The starting design was a 115-residue nanobody, modelled against DNA-directed RNA polymerase subunit G from Fervidicoccus, with its CDR2 region supplying most of the interface. All structures and binding effects described here were predicted by computation, not measured in a laboratory.

Target sequence: MTMTSLKFENLEISKISPSIIPSVFESIARSPAGLEVTFEFHAKMQLSYKEGEKLSLSISSQRLEPSGPSSLCGKATLYSIKQKEGKLIYLFSAGGLILRLSSPSQLEGLEVSTDYYFCIDMV

Starting design: QVQLQESGGGLVQAGGSLRLSCAVSGIIFSDAYMYWYRQAPGKQRELVAIIFPYDMWRYADSAKGRFTISRDNTKNTVYLQMDNLKPEDTAVYYCNADDGRGAYWGQGTQVTVSS

Predicted complex (target, then binder):
């Protein structure tokens, strides 16, 4: 398998809203470069995300070390890559919770049906 | 009856490592939210790390990128790997489980980090 290490900086949370799954919330964050990251989290995870706060996202083929305070980390399967309106949509699932990346360009080293580790860090 | 049994604590010199374990019985472990907390003398109990049923986990600021939480559903056990230990990590470490029906606590395991 290809060794993969991706880092996305300066993701600003633009919206947090309830998901259709009870006690689950959806956070949408965008980078200046046009990357949009959507991720779900559960109320019991004891996270306090707010609109306007900055995040970073790391994706790796190997387990990530906690890199900053209050990291939300996981293991997710990339189950689909779709093209929509000139963007590539990467769909990951972490035990049934969604991590979705909408990118204006191809992200290198990501393969469908492959597990990746991720961490979302507050900056 | 739900039981949580911590082990792996002890005395270690600064810079050292310890691995804490918490064996759980009496719940459906794979559905449980599992927590590590710690309490130093004279201080409030504080969250260290959480591991979720969703193949996800998080760390509180107190873990400072030095701790790793993991679980083994085949052994009904949650772990806390603690590296580069400092005297300020000295505390009783508690395992806690939430299975949606209740919240359950272990008795704690002492970690003492000497300078």
């Amino acid at each position: 398998m290809t060794m993969t290490s991706l880092k996305f900086e300066n993701l600003e949370i633009s919206k947090i809203s309830p998901s259709i799954i009870p006690s689950v919330f959806e956070s949408i964050a965008r980078s200046p470069a046009g990357l949009e990251v959507t991720f779900e989290f559960h109320a019991k995870m004891q996270l306090s995300y707010k609109e306007g706060e900055k995040l970073s996202l790391s994706i790796s083929s190997q387990r990530l070390e906690p890199s900053g305070p209050s990291s939300l980390c996981g293991k997710a399967t990339l189950y689909s890559i779709k093209q929509k309106e000139g963007k590539l949509i990467y769909l990951f699932s972490a035990g049934g919770l969604i991590l979705r990346l909408s990118s204006p360009s191809q992200l290198e080293g990501l393969e469908v049906s492959t597990d990746y580790y991720f961490c979302i860090d507050m900056v | 009856q739900v039981q949580l049994q911590e082990s792996g604590g002890g005395l270690v010199q600064a810079g050292g490592s310890l691995r804490l374990s918490c064996a759980v019985s009496g719940i459906i472990f794979s559905d449980a939210y599992m927590y590590w907390y710690r309490q130093a003398p004279g201080k409030q109990r504080e969250l260290v790390a959480i591991i979720f049923p969703y193949d996800m986990w998080r760390y509180a600021d107190s873990a400072k990128g030095r701790f790793t939480i993991s679980r083994d559903n085949t052994k009904n056990t949650v772990y806390l790997q603690m590296d580069n230990l400092k005297p300020e990590d000295t505390a009783v470490y508690y395992c806690n489980a939430d299975d949606g029906r209740g919240a359950y606590w272990g008795q704690g395991t002492q970690v003492t980090v000497s300078s």

Numbering runs sequentially along each chain, not by an antibody scheme. The binder's Asp55 and Trp57 made backbone hydrogen bonds with a target strand, at Lys75 and Cys73 respectively. Between them, Met56 reached into a hydrophobic target patch that included Leu72, Ala94, Leu97 and Phe118. The binder's Tyr33, Ile50, Phe52, Tyr54 and Arg58 gathered around the target stretch from His42 to Leu47, where Asp98 of CDR3 formed a salt bridge with the target's Lys44.

Trial 1 combined p.Ile50Val and p.Arg58Asn in CDR2, which per the model probably did not alter affinity. The shorter valine lost isoleucine's contact with the target's Gln46. Asparagine gave up arginine's contact with target Leu47 and its hydrogen bond to the Met45 backbone, but bonded to the Ser71 backbone instead, perhaps in compensation. The starting design was retained.

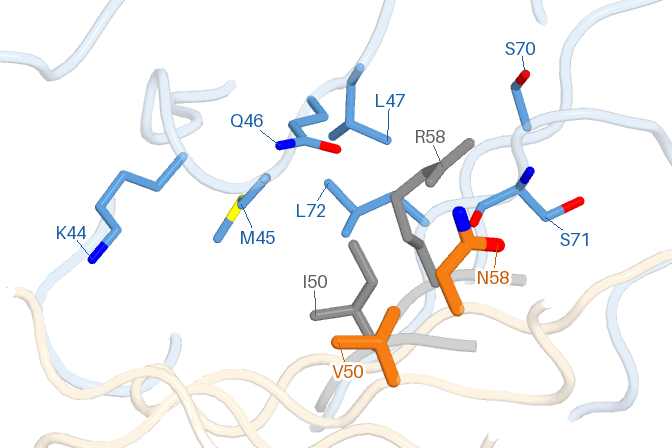
The p.Ile50Val and p.Arg58Asn changes, with old side chains in gray, new ones in orange, and target residues including Met45, Gln46 and Ser71 in blue. Only one of the repeated predictions is pictured each time, with dashes for its possible hydrogen bonds; the text counts only contacts that most of the models share.

In trial 2, p.Trp57Tyr lowered predicted binding. The tryptophan had lain against the target's Arg63, Cys73, Gly74 and Tyr117, a broad surface that tyrosine's smaller ring may have covered less well. The variant could not be placed reliably, so its contacts were unknown, and tryptophan stayed.

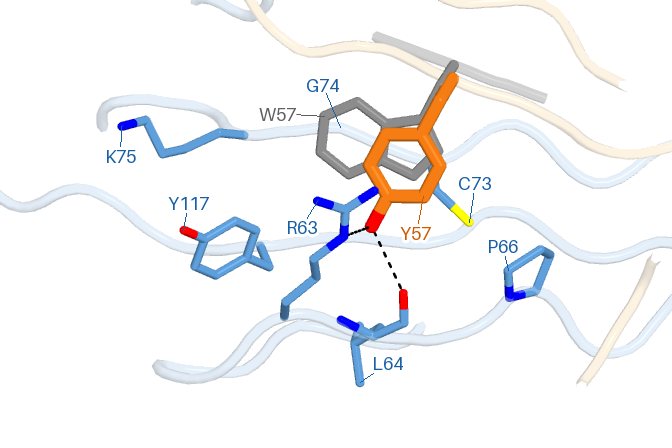
The p.Trp57Tyr change beside target Arg63, Cys73, Gly74 and Tyr117.

Consider trial 3, p.Arg58Tyr, which was predicted to hurt binding badly. No dependable model of the complex emerged. A rigid aromatic ring plausibly fitted poorly where flexible arginine had run alongside the target's Met45 and Leu47, and the change was dropped.

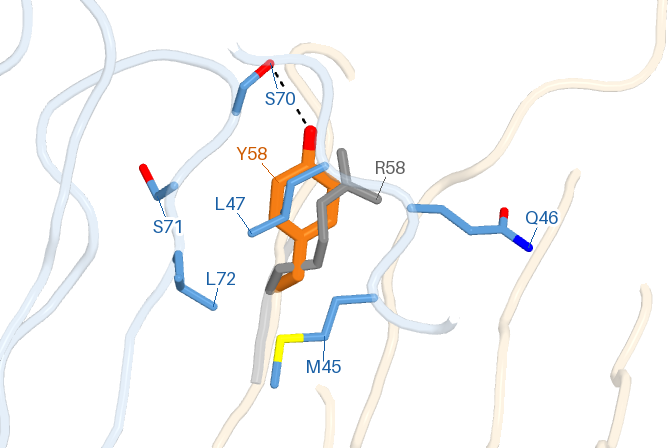
The p.Arg58Tyr change near target Met45, Leu47 and Ser71.

For the p.Phe52His and p.Tyr54Gly variant of trial 4, modelled binding probably improved. Within CDR2, histidine kept phenylalanine's contact with the target's Met45 and also reached Gly95. Glycine surrendered tyrosine's contacts with target His42, Met45 and Leu97, and only grazed Gly95. Elsewhere, the binder's Tyr35 gained a hydrogen bond to the target's Lys44 backbone, and framework Tyr37 gained one to Gln46, while target Met45 exchanged a contact with binder Met56 for one with Tyr33. Removing a bulky ring may have let the binder settle differently, although neither change was tested alone. Both were carried forward.

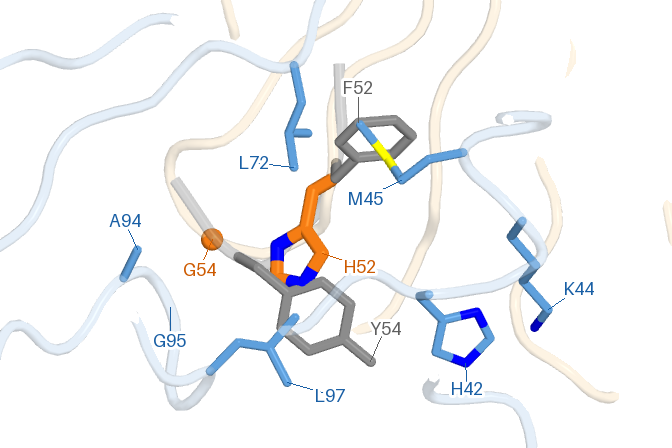
The p.Phe52His and p.Tyr54Gly changes with target His42, Met45, Gly95 and Leu97.

In trial 5, p.Gly100Ser appeared inconsequential for predicted binding. This CDR3 glycine had only brushed the target's Lys44, and serine found no lasting partner, so little seemed to be at stake. The best design so far kept its glycine.

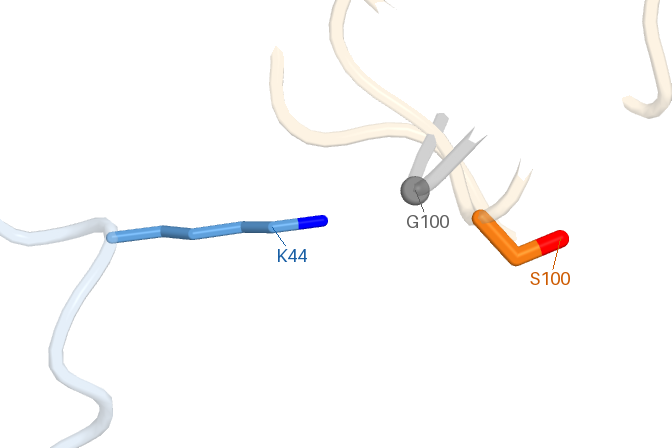
The p.Gly100Ser change and target Lys44.

With p.Tyr33Trp and p.Met56Glu in trial 6, computed binding weakened sharply, and the variant had no trustworthy placement. Glutamate put a charge where methionine had met the target's Leu72, Leu97 and Phe118, and burying a charge among nonpolar groups is generally costly. Tryptophan in CDR1 may also have crowded target His42, Lys44 and Met45. The two effects could not be separated, and neither change was kept.

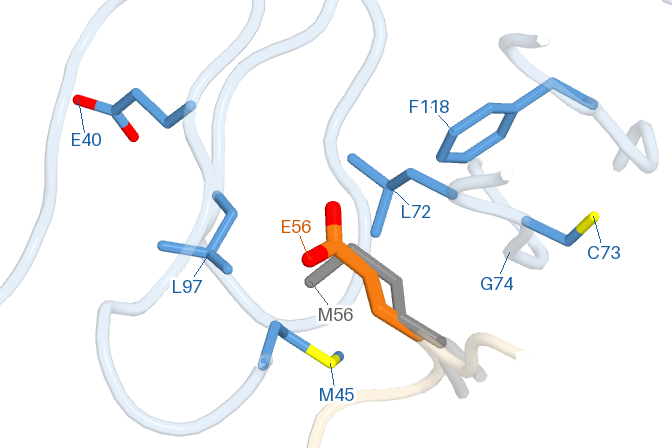
The p.Met56Glu change among target Leu72, Leu97 and Phe118.

Trial 7 paired p.Tyr35Gln with p.Asp98Tyr, which per the model probably lowered affinity greatly. Glutamine in CDR1 traded the hydrogen bond to the target's Lys44 backbone for one to Gln46. Tyr98 still touched Lys44 but, being uncharged, could not preserve the salt bridge. Binder Met56 also lost target Gly74, and the binder's Ile69 backbone lost its bond to target Arg63. A looser hold on Lys44 was one plausible cause, and the pair was discarded.

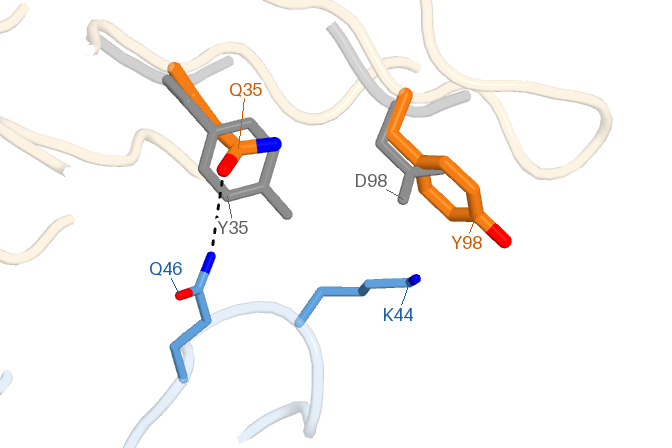
The p.Tyr35Gln and p.Asp98Tyr changes beside target Lys44 and Gln46.

In trial 8, p.His52Tyr and p.Met56Trp together lowered predicted binding steeply. Both enlarged side chains that already touched the target, one at Met45 and Gly95 and the other in the hydrophobic patch. Overcrowding was a reasonable guess, though there was no reliable structure to check it against. Neither change was adopted.

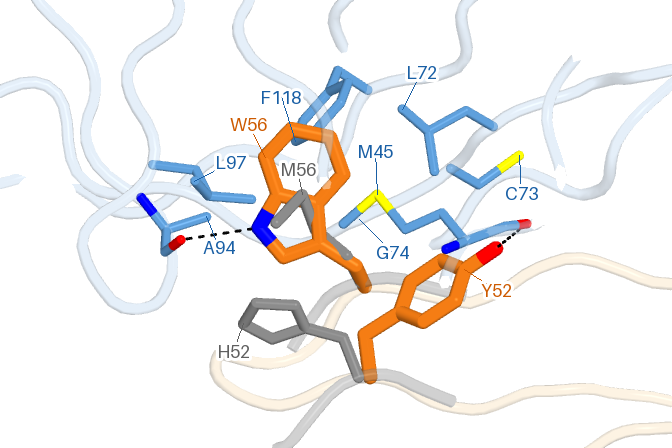
The p.His52Tyr and p.Met56Trp changes with target Met45, Leu72, Leu97 and Phe118.

Take trial 9, p.Arg58Ile with p.Tyr59Leu. The pair hurt modelled binding and was set aside. Isoleucine retained contact with the target's Met45 and Leu47 and added Leu72, while leucine rested on target Pro66 as tyrosine had. The contacts therefore did not explain the decline.

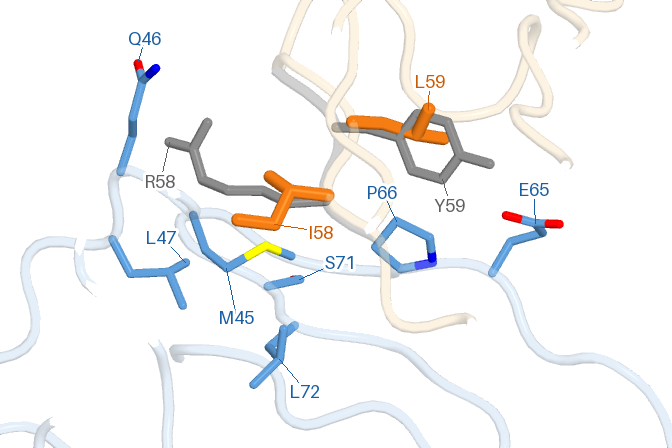
The p.Arg58Ile and p.Tyr59Leu changes near target Met45, Leu47, Pro66 and Leu72.

For the p.Tyr33Phe variant of trial 10, predicted binding probably improved. This CDR1 ring lay against the target's His42, Lys44 and Met45 both before and after, so no new contact accounted for the gain. Only a hydroxyl had been removed, which suggested that it had been shielded from water without a good bonding partner. Phe33 joined the best design so far.

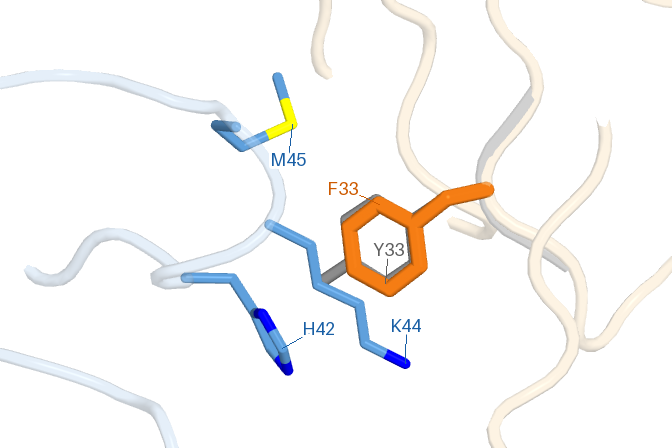
The p.Tyr33Phe change against target His42, Lys44 and Met45.

In trial 11, p.Arg58Gly with p.Gly100Phe appeared highly detrimental to computed binding. Arginine had been bonding to the target backbone at Met45 and Gln46 and leaning on Met45 and Leu47, whereas glycine merely skimmed Met45 and Ser71. Phe100 made no persistent contact in return. Losing the arginine side chain offered the more visible explanation, but phenylalanine could have contributed, and both changes were dropped.

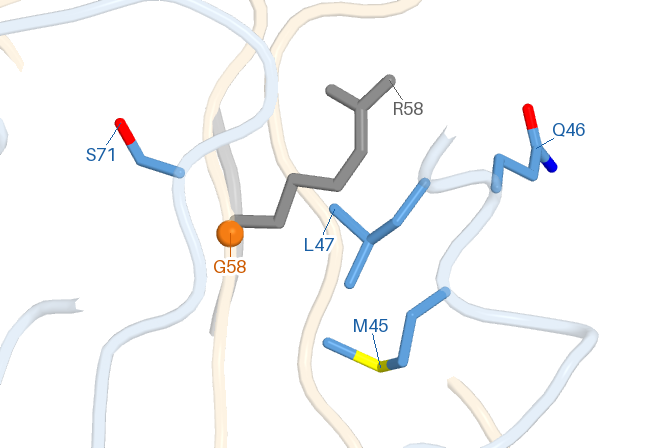
The p.Arg58Gly change near target Met45, Gln46, Leu47 and Ser71.

With p.His52Asp and p.Asp55Ser in trial 12, predicted binding improved. Asp52 stayed against the target's Met45, as histidine had. Ser55 preserved the backbone pairing and contact with target Lys75, and added hydrogen bonds to the backbones of Lys75 and Gly95. A serine hydroxyl can donate a hydrogen bond, which a charged aspartate side chain cannot, and that may have suited this spot. The gain belonged to the pair, and both changes were carried forward.

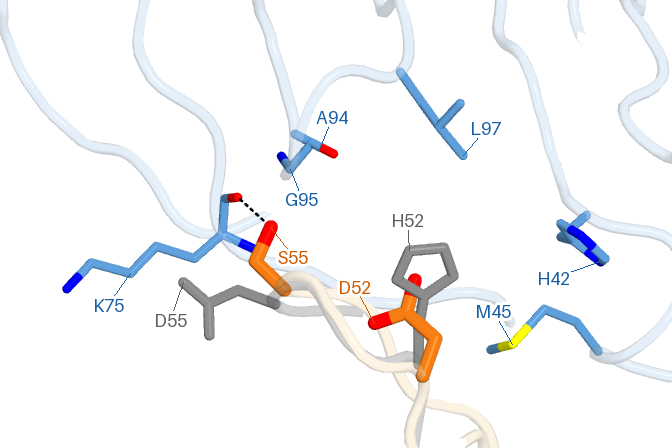
The p.His52Asp and p.Asp55Ser changes with target Met45, Lys75 and Gly95.

Trial 13 made p.Phe33Gln, which per the model probably cut affinity severely. Glutamine touched the target's Lys44 and bonded to its backbone, but lost the ring's contacts with His42 and Met45. Among other shifts, binder Ser55 lost its bond to target Gly95. A new hydrogen bond apparently could not replace a broad aromatic face, so phenylalanine stayed.

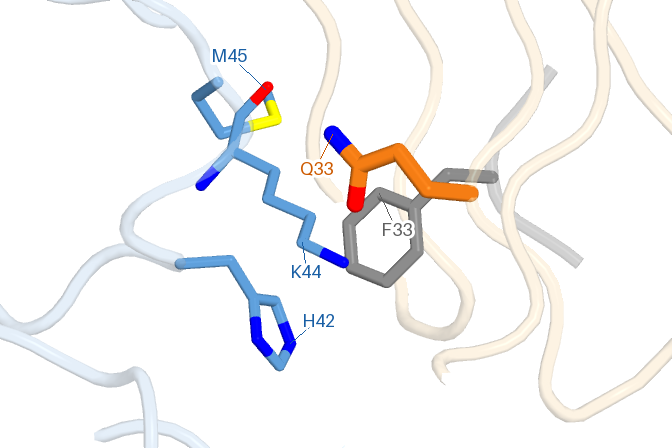
The p.Phe33Gln change beside target His42, Lys44 and Met45.

In trial 14, p.Ser55Tyr and p.Trp57Asp greatly lowered expected binding and left the binder's position uncertain. Both residues had paired with the target strand from Cys73 to Lys75. Tyrosine may have been too bulky for serine's place, while aspartate offered little of the surface that tryptophan had spread over target Arg63 and Tyr117. The pair was rejected.

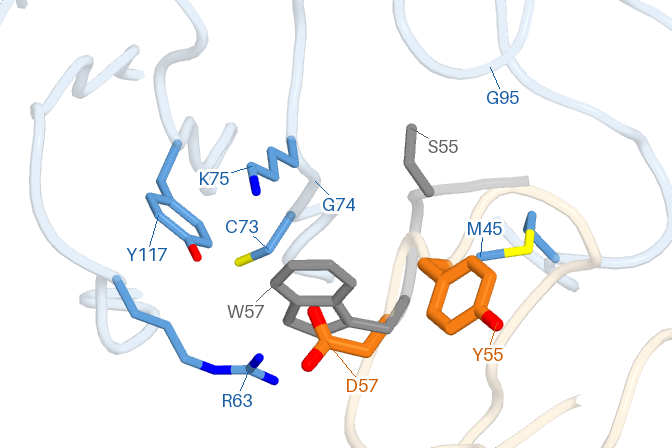
The p.Ser55Tyr and p.Trp57Asp variant laid onto the earlier design's pose, with target Arg63, Cys73, Lys75 and Tyr117.

Now consider trial 15, p.Ser55Phe with p.Arg58Ile, which hurt predicted binding. Phe55 held the backbone pairing with the target's Lys75 but lacked serine's additional bonds. Ile58 touched target Leu47, Ser71 and Leu72, without arginine's contact and bond with Met45. Nonpolar side chains had replaced hydrogen bond donors at both sites, a plausible cost, and neither was kept.

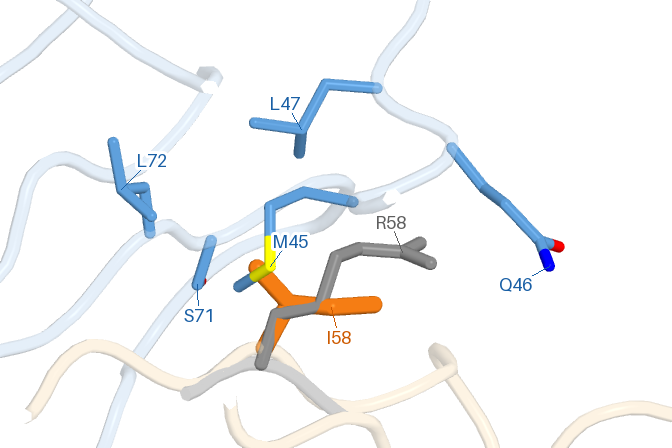
The p.Arg58Ile change among target Met45, Leu47, Ser71 and Leu72.

For the p.Ile50Met and p.Ser55Gly variant of trial 16, modelled binding probably deteriorated a great deal. Met50 kept contact with the target's Met45 but not Gln46. Gly55 lost even the backbone pairing with target Lys75, possibly through added flexibility, and scarcely reached Cys73 and Gly74. The binder's Tyr35 and Tyr37 also lost their hydrogen bonds to the target, suggesting a wider loosening. The best design so far stood.

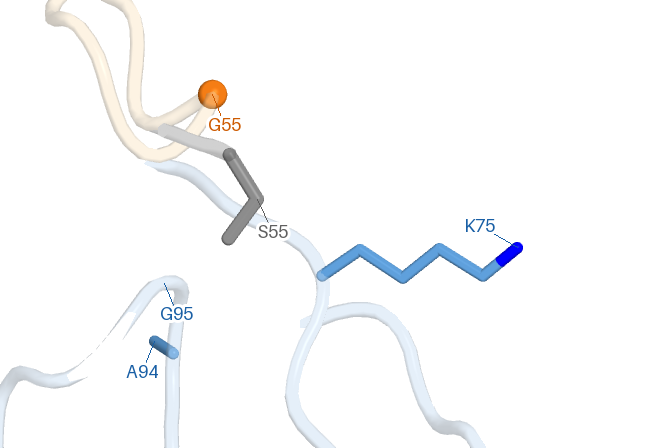
The p.Ser55Gly change near target Lys75, Ala94 and Gly95.

In trial 17, p.Arg58Ser appeared detrimental to predicted binding. Serine still bonded to the target's Met45 backbone but no longer lay against Met45 and Leu47. Although contacts formed elsewhere, binder Tyr35, Tyr37 and Ser55 lost their bonds to target Lys44, Gln46 and Gly95, respectively. The Met45 bond alone seemed insufficient to do arginine's job, and arginine remained.

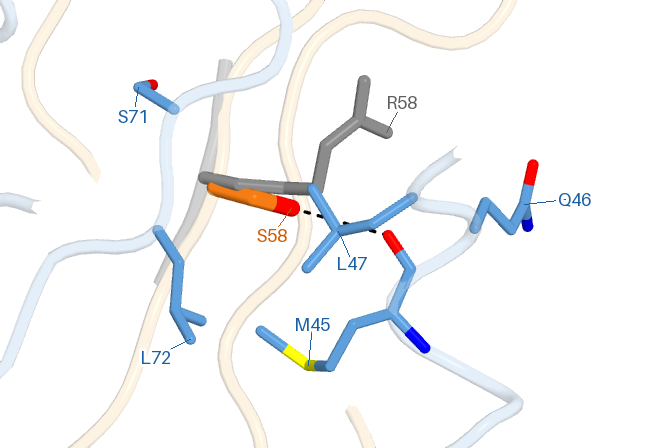
The p.Arg58Ser change beside target Met45, Gln46 and Leu47.

With p.Phe33Tyr and p.Ile50Phe in trial 18, computed binding weakened drastically. The restored tyrosine kept the target's His42 and Lys44 but lost Met45, while Phe50 kept Met45 and exchanged Gln46 for Lys44. Binder Ser55 also lost its bond to target Gly95. Tyr33 had already fared worse than phenylalanine in an earlier background, and another ring nearby may have added crowding. Both changes were discarded.

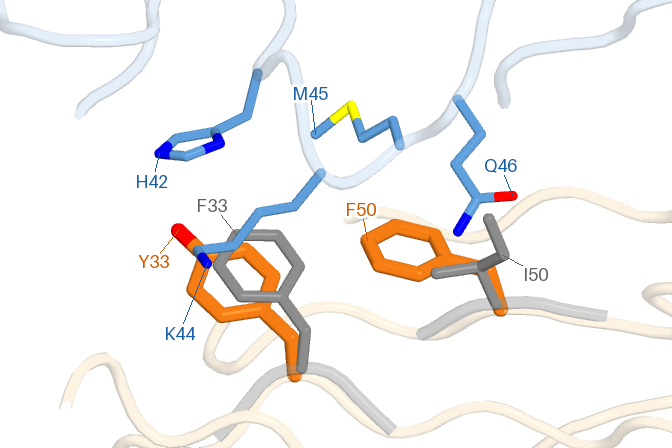
The p.Phe33Tyr and p.Ile50Phe changes with target His42, Lys44, Met45 and Gln46.

Trial 19 joined p.Arg58Ser to p.Gly100Asp, which per the model probably lowered affinity. Serine again kept the bond to the target's Met45 backbone without arginine's other contacts. Asp100 only brushed target Lys44, as glycine had, and formed no salt bridge despite its opposite charge. The result resembled that of serine alone, and the pair was not adopted.

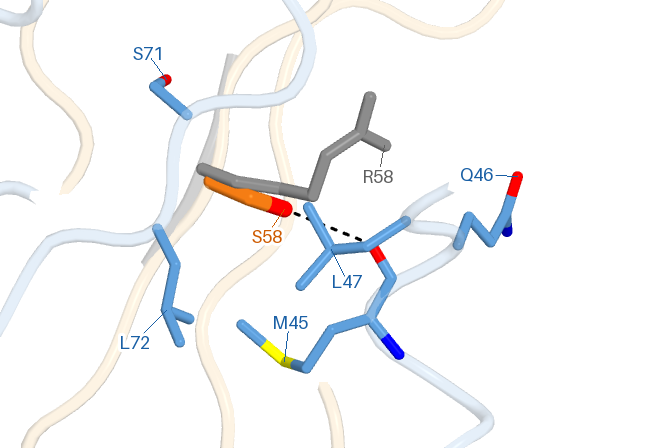
The p.Arg58Ser change with target Met45, Leu47, Ser71 and Leu72.

The best design overall came from trial 12 and differed from the start by p.Tyr33Phe, p.Phe52Asp, p.Tyr54Gly and p.Asp55Ser. It was predicted to bind far better than the starting design, with a confidently modelled interface.

Final design: QVQLQESGGGLVQAGGSLRLSCAVSGIIFSDAFMYWYRQAPGKQRELVAIIDPGSMWRYADSAKGRFTISRDNTKNTVYLQMDNLKPEDTAVYYCNADDGRGAYWGQGTQVTVSS

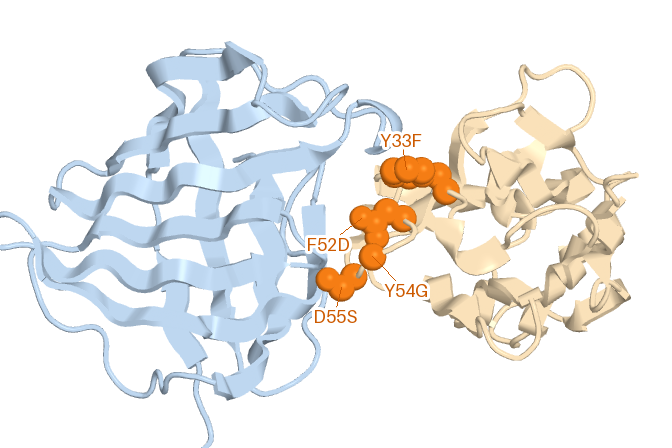
The whole final complex, with the target in pale blue, the binder in pale orange and the side chains that differ from the start as orange spheres.

Along the target's Cys73 to Lys75 strand, the predictions favored backbone pairing from CDR2, with a small hydrogen bond donor at binder position 55, methionine at 56 in the hydrophobic patch, and tryptophan at 57. Around the target's His42 to Leu47, they favored phenylalanine at binder position 33, isoleucine at 50, hydrogen bonds from Tyr35 and Tyr37, and an acid at 98 facing target Lys44. Arginine at 58 supplied both a backbone bond and nonpolar contact, and only asparagine, which bonded elsewhere and came with Val50, matched it. Smaller residues at 52 and 54 were also favored, though these preferences, like those at 35, 50, 55, 56 and 98, rested on paired changes.

The predictions argued against glutamine at binder position 33, a smaller side chain at 57, and tyrosine or serine at 58. With the same caution about pairs, they also disfavored charge or extra bulk at 56, aromatics or glycine at 55, and loss of the salt bridge at 98. Position 100 offered no useful contact with any side chain tried.